The starting design is an antibody Fv against a Cro/CI family transcriptional regulator from Betaproteobacteria.

Target: MVRSHLVELMRRHYLKATELARLANVNRSTVAALTRDRATRVDLSALERICTVLGCGLGDLLEIVPDEPRQNDNPPTARAT

Starting design: VH: EVQLQQSGAELVRPGALVKLSCKASGFTLKNFPIHWVKQRPEQGLEWIGWINAEFDIIIYDPRFRGKASITADTSSNTAYLQLSSLTSEDAAVYYCATNSTFSARALGYWGQGTTLTVSA VL: DIQMTQSPSSLFASLGGKVTITCKASQDFSHKFAWFQHKPGKGPRLLIHYGHKLQPGIPSRFSGSGSGRDYSFSISNLEPEDIATYYCLQASFRGTFGGGTKLEIK

Modelled complex:
């Protein structure tokens, strides 16, 4: 899964989501989606503007991490191989 | 070749307003942000703010809000620093600077500086 | 807000010697540090960026290291041309210079 570090980056800079959206000229909903790790689609221009304000690289903002096990997931029953 | 040419020395009265310029050559302001820096002998270097003209992003140090206004004109490839309500504390050398990447903000290229004098 | 503590404020050293200057940030900025030389009548000159990366054309007797909140800068084999004031800069969405270190050589 892709994890966003936007909450941590905003905290380090004492930067509220509304101020970040205003400075970067991006929709507040885009910033909100990134703070929740629920974004499935993000405009590349919005990512560039956010990184420009924060002074970071895209890899500082987004990270590929292992998927979390779902609460109701059971190990699959082994099939004869 | 990257060059930043700043406007000439200014002598102004207290309470006045001044606009300093920084003309870029060898690159376009759309590609590289411009930073402004204040230098006084006893206080050293102070970062004022920067402008990214591609996205119209302008960021100030809180100490310069209300004092400084940073703008850019991409058609003339020139950045500006406006200082208002001038006092003797504003007398300084002002530099513009840039870098080759906006994520590094290393300030590798500097203008020659503009001396601002505030006379009684 | 972010604060930078640069130490010492002044240094007195001998030709051929070595000096070390430190900068400490109030918060962790990782590798967002640069070091500058400033001489009277000239603009500042970038020496080191990313805390350790030497700029092209800068002699290897200049070096930088550190991480997190703590960064150091050293000049070895001191030469007369090294008489200057040195500044650190951290750069996040804003920049902050250290207070400077005036180097004098006897």
């Amino acid at each position: 899964m892709v994890r966003s570090h936007l909450v941590e980056l905003m905290r380090r800079h004492y930067l509220k989501a509304t101020e970040l959206a205003r400075l970067a000229n991006v929709n507040r909903s885009t910033v909100a989606a990134l703070t929740r790790d629920r974004a499935t689609r993000v405009d590349l221009s919005a990512l560039e503007r956010i990184c420009t304000v924060l002074g970071c690289g895209l890899g500082d903002l987004l990270e590929i991490v292992p998927d979390e096990p779902r609460q109701n997931d059971n190990p699959p029953t082994a099939r004869a191989t | 070749e990257v060059q930043l040419q700043q406007s000439g020395a200014e002598l102004v009265r207290p309470g006045a307003l001044v606009k300093l310029s920084c003309k870029a050559s060898g690159f376009t302001l759309k590609n590289f942000p411009i930073h402004w820096v204040k230098q006084r002998p006893e206080q050293g270097l102070e970062w004022i703010g920067w402008i990214n003209a591609e996205f119209d992003i302008i960021i100030y140090d809180p100490r310069f809000r209300g004092k400084a206004s940073i703008t850019a004109d991409t058609s003339s490839n020139t950045a500006y620093l406006q200082l208002s309500s001038l006092t003797s504390e504003d007398a300084a050398v002002y530099y513009c600077a840039t870098n080759s990447t906006f994520s590094a903000r290393a300030l590798g290229y500097w203008g020659q500086g503009t001396t601002l004098t505030v006379s009684a | 807000d972010i604060q930078m503590t640069q130490s010492p404020s002044s240094l007195f050293a001998s030709l051929g010697g070595k000096v070390t200057i430190t900068c400490k940030a109030s918060q962790d900025f990782s590798h967002k540090f640069a070091w500058f030389q400033h001489k009277p009548g000239k603009g500042p000159r970038l020496l080191i960026h990313y805390g350790h990366k030497l700029q092209p054309g800068i002699p290897s007797r200049f070096s930088g290291s550190g991480s997190g909140r703590d960064y150091s800068f050293s000049i070895s084999n001191l030469e007369p041309e090294d008489i200057a004031t040195y500044y650190c800069l951290q750069a996040s969405f804003r920049g902050t210079f250290g207070g400077g270190t005036k180097l004098e050589i006897k």

All structures and binding outcomes here are predicted, not measured. Numbering runs sequentially along each chain, without an antibody scheme.

Heavy CDR-H2 lies against a target helix: heavy W50 and N52 rest on target T52, heavy F55 on target E48 and R49, and heavy I57 and I59 on target V53. Heavy R105 hydrogen-bonds to the backbone of target T52, while heavy E54 sits near the similarly charged target E48. Light Q27 hydrogen-bonds to target Y14, and light F93 nestles among target H13, L15 and V53.

## Mutant 1: heavy F55L

With heavy F55L, predicted affinity is higher. Leucine keeps the contacts with target E48 and R49, reaches target T52 and adds a backbone hydrogen bond to target R49. The smaller, branched side chain may fit the helix more closely. This mutant becomes the incumbent.

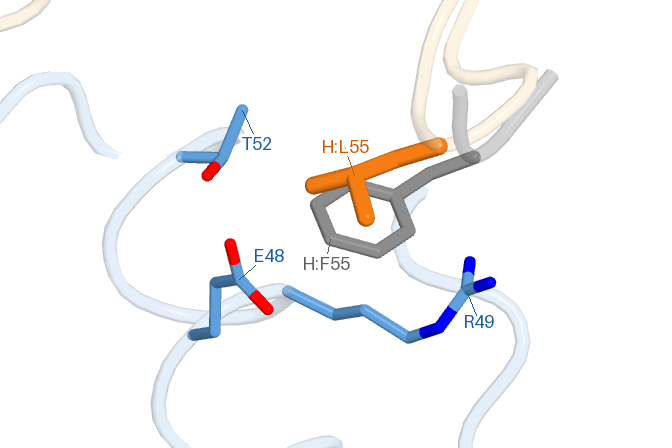
Heavy F55L, old side chain gray and new orange, with target E48, R49 and T52 in blue. In every panel, a dashed line is a polar contact in that particular model; only those that persist from model to model count as bonds in the text.

## Mutant 2: heavy W50L + light S92R

Heavy W50L + light S92R is a far poorer predicted binder, with no reliable pose. Shrinking the tryptophan may remove support from target T52, or arginine may crowd target H13, which serine only grazed. The two effects cannot be separated.

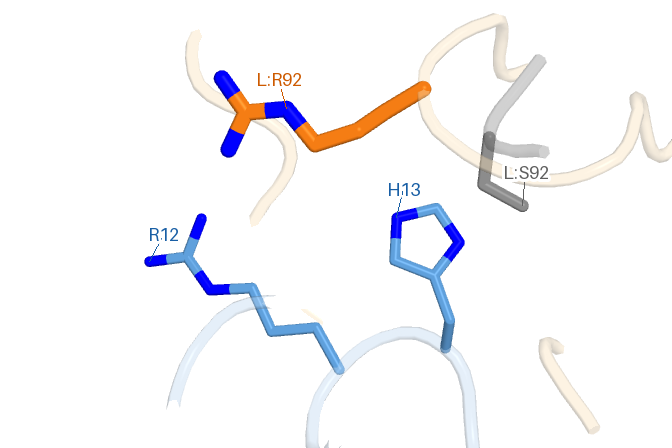
Light S92R overlaid on the incumbent's pose, with target R12 and H13.

## Mutant 3: heavy I59D

Heavy I59D is predicted to bind more weakly. The residue trades contact with target V53 for target L23, and light Q27 loses its hydrogen bond to target Y14. A carboxylate probably pays a desolvation cost beside these hydrophobic side chains.

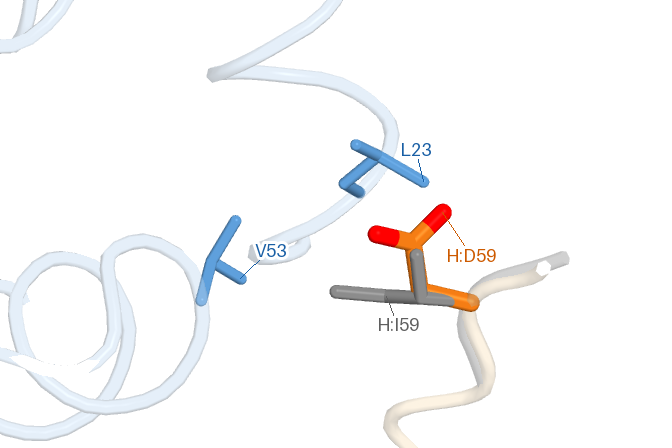
Heavy I59D with target L23 and V53.

## Mutant 4: heavy L55F + light F93Y

Heavy L55F + light F93Y leaves predicted affinity about level. Phenylalanine keeps leucine's packing partners, but its backbone hydrogen bond goes to target N25 instead of R49. Tyrosine adds packing and a backbone-to-backbone hydrogen bond with target L54. Nearby light-chain contacts are both gained and lost, with no net benefit.

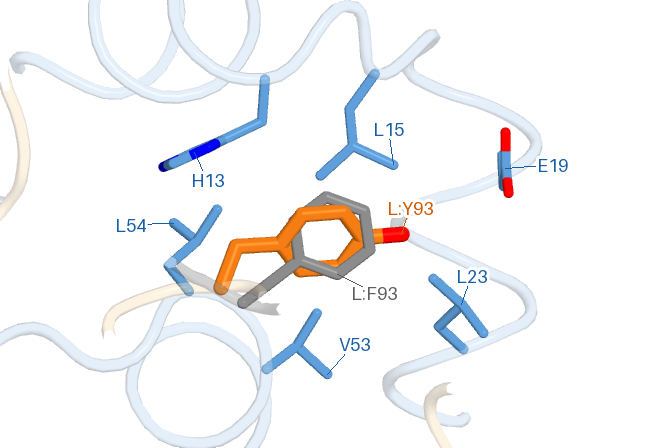
Light F93Y with target H13, L15, L23, V53 and L54.

## Mutant 5: heavy L55T + heavy R105P

The modelled interface deteriorates sharply with heavy L55T + heavy R105P, and no trustworthy pose emerges. Threonine offers the target helix less hydrophobic surface. Proline cannot supply arginine's hydrogen bond to target T52 and may distort CDR-H3. Either could be responsible.

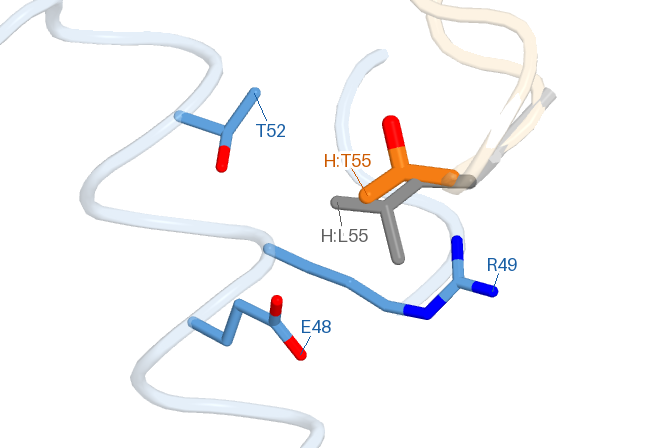
Heavy L55T overlaid on the incumbent's pose, with target E48, R49 and T52.

## Mutant 6: heavy N52Y

Heavy N52Y makes little difference to predicted binding. Tyrosine rests against target T52, which asparagine only brushes in the incumbent, and heavy E54 is no longer close to target E48. Both look helpful, so the contacts do not explain the flat result.

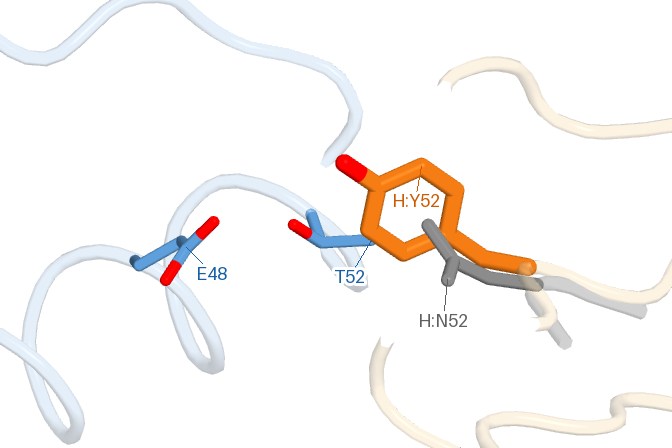
Heavy N52Y with target E48 and T52.

## Mutant 7: heavy P33Y + light F93V

Heavy P33Y + light F93V is predicted to stabilize the complex. Where proline made no lasting contact, tyrosine lies against target T52 and hydrogen-bonds to its backbone. Valine exchanges target L23 for L54 and gains a backbone hydrogen bond to target H13. Either may contribute, and both join heavy L55 in the new incumbent.

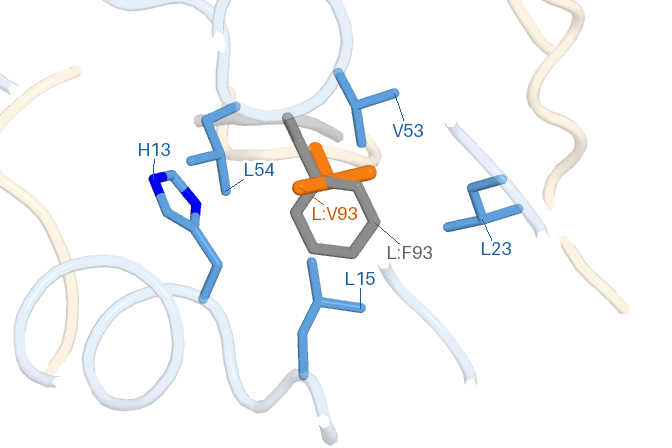
Light F93V with target H13, L15, L23, V53 and L54.

## Mutant 8: heavy N52Y

On this background, heavy N52Y is predicted to bind more tightly and is carried forward. Both side chains touch target T52, and heavy W50 now loses that contact, so contacts alone explain little. Since the same substitution was neutral earlier, the ring may depend on the setting created by heavy Y33, light V93 or both.

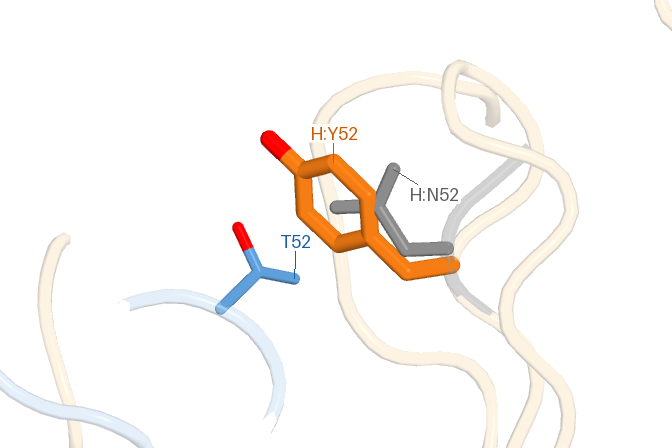
Heavy N52Y with target T52.

## Mutant 9: heavy R105K

Predicted affinity holds steady with heavy R105K. The arginine no longer has a stable target contact in the incumbent, and lysine only skims target T52 through G55. There seems to be little for this conservative exchange to disturb.

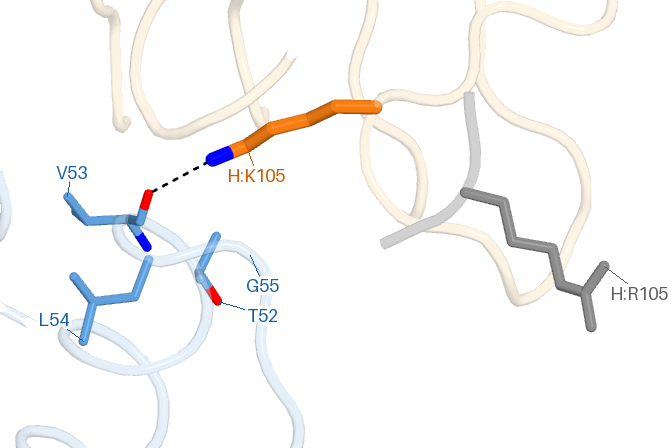
Heavy R105K with target T52 through G55, the incumbent overlaid on the mutant's pose.

## Mutant 10: heavy Y52F + light F29P

Heavy Y52F + light F29P is a comparable predicted binder. Phenylalanine still covers target T52, suggesting that the ring matters more than the hydroxyl. Proline gives up light F29's contact with target Y14 at no evident cost, though the substitutions could offset each other.

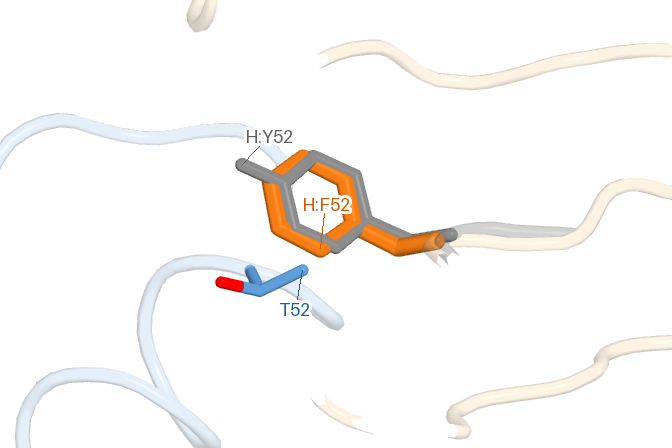
Heavy Y52F with target T52.

## Mutant 11: light D28Y

The modelled interface is neither better nor worse with light D28Y. Both residues hydrogen-bond to target Y14 through their own backbone, which likely explains why such different side chains serve equally.

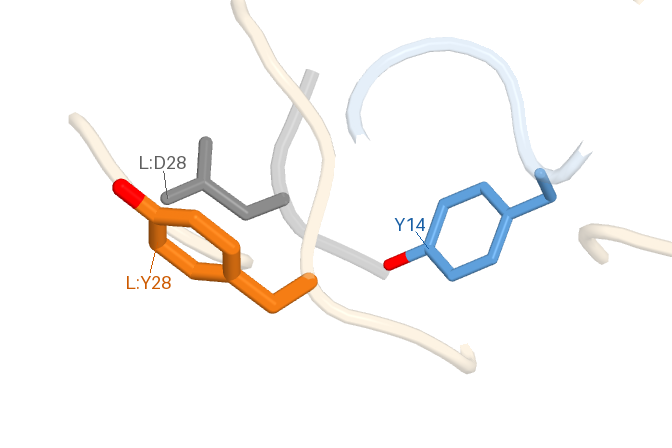
Light D28Y with target Y14.

## Mutant 12: heavy Y33P

The reversion heavy Y33P is predicted to destabilize the complex. Packing and hydrogen bonding to target T52 both vanish at this position. Heavy W50 regains target T52 and heavy I59 regains target V53, without making up the loss. This isolates heavy Y33 as a contributor to the incumbent.

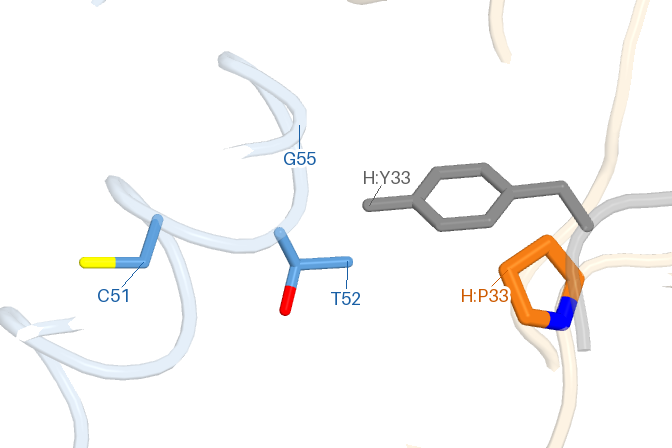
Heavy Y33P with target C51, T52 and G55.

## Mutant 13: light K32E + light S92P

With light K32E + light S92P, predicted binding is essentially unchanged. Glutamate drops lysine's faint contacts with target H13 and G55, while proline and light F29 settle against target H13. These positions appear peripheral enough to tolerate the pair.

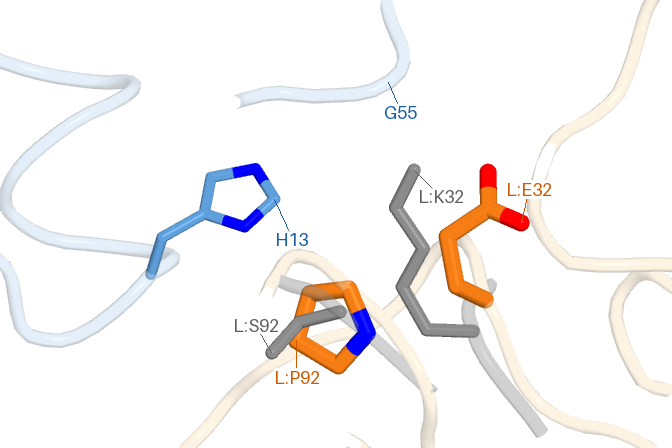
Light K32E + light S92P with target H13 and G55.

## Mutant 14: heavy Y52D

Predicted affinity is far lower with heavy Y52D, and the antibody cannot be placed with confidence. Aspartate removes the ring from target T52. Since the similarly sized asparagine supported a pose, charge is a plausible cause, particularly with heavy E54 and target E48 nearby.

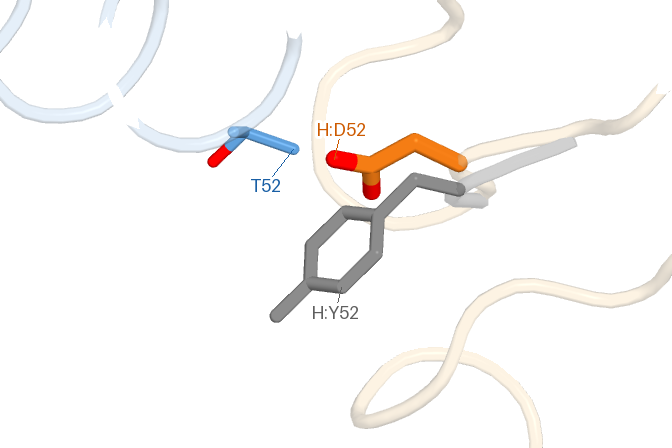
Heavy Y52D overlaid on the incumbent's pose, with target T52.

## Mutant 15: heavy L55H

Heavy L55H is a poorer predicted binder. Histidine keeps the contacts with target E48 and R49 and adds a hydrogen bond to target E48, but loses target T52. Leucine's nonpolar reach to that threonine seems worth more than the new polar contact.

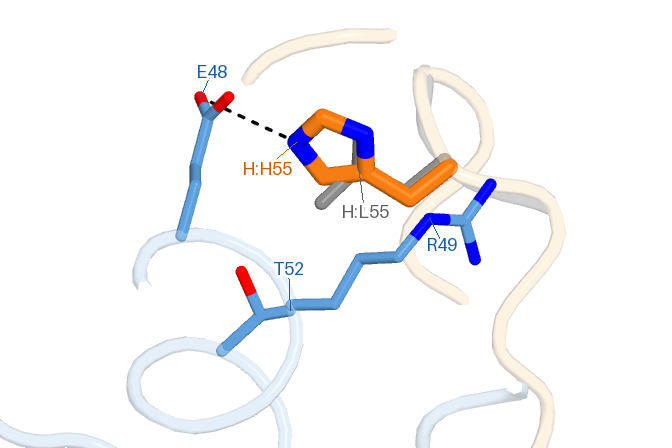
Heavy L55H with target E48, R49 and T52.

## The final design

The best design is mutant 8, carrying heavy P33Y + heavy N52Y + heavy F55L + light F93V. It is a far better predicted binder than the start, with an interface modelled at moderate confidence.

Final design: VH: EVQLQQSGAELVRPGALVKLSCKASGFTLKNFYIHWVKQRPEQGLEWIGWIYAELDIIIYDPRFRGKASITADTSSNTAYLQLSSLTSEDAAVYYCATNSTFSARALGYWGQGTTLTVSA VL: DIQMTQSPSSLFASLGGKVTITCKASQDFSHKFAWFQHKPGKGPRLLIHYGHKLQPGIPSRFSGSGSGRDYSFSISNLEPEDIATYYCLQASVRGTFGGGTKLEIK

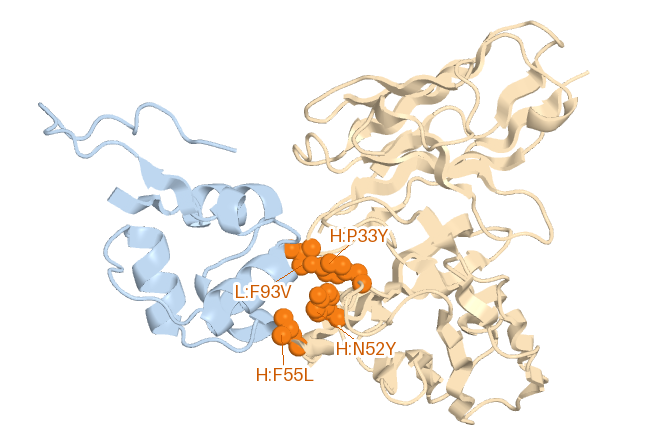
The final complex, target pale blue and binder pale orange, with substituted side chains as orange spheres.

The predictions favor surrounding target T52 with uncharged heavy-chain side chains: a tyrosine at heavy 33 that also hydrogen-bonds to the target backbone, an aromatic ring at heavy 52 alongside it, and leucine at heavy 55 spanning target E48, R49 and T52. Heavy W50, I57 and I59 extend this hydrophobic surface over target V53 and L23.

Light 27 to 29 meet target Y14 and appear tolerant of change at light 28 and 29. Light V93 meets target H13 and V53, though its individual benefit is untested, and light R94 forms a salt bridge with target E19.

The predictions disfavor aspartate at heavy 52 or 59, proline at heavy 33 and histidine at heavy 55. They also weigh strongly against heavy W50L + light S92R and heavy L55T + heavy R105P, though the evidence covers these only as pairs.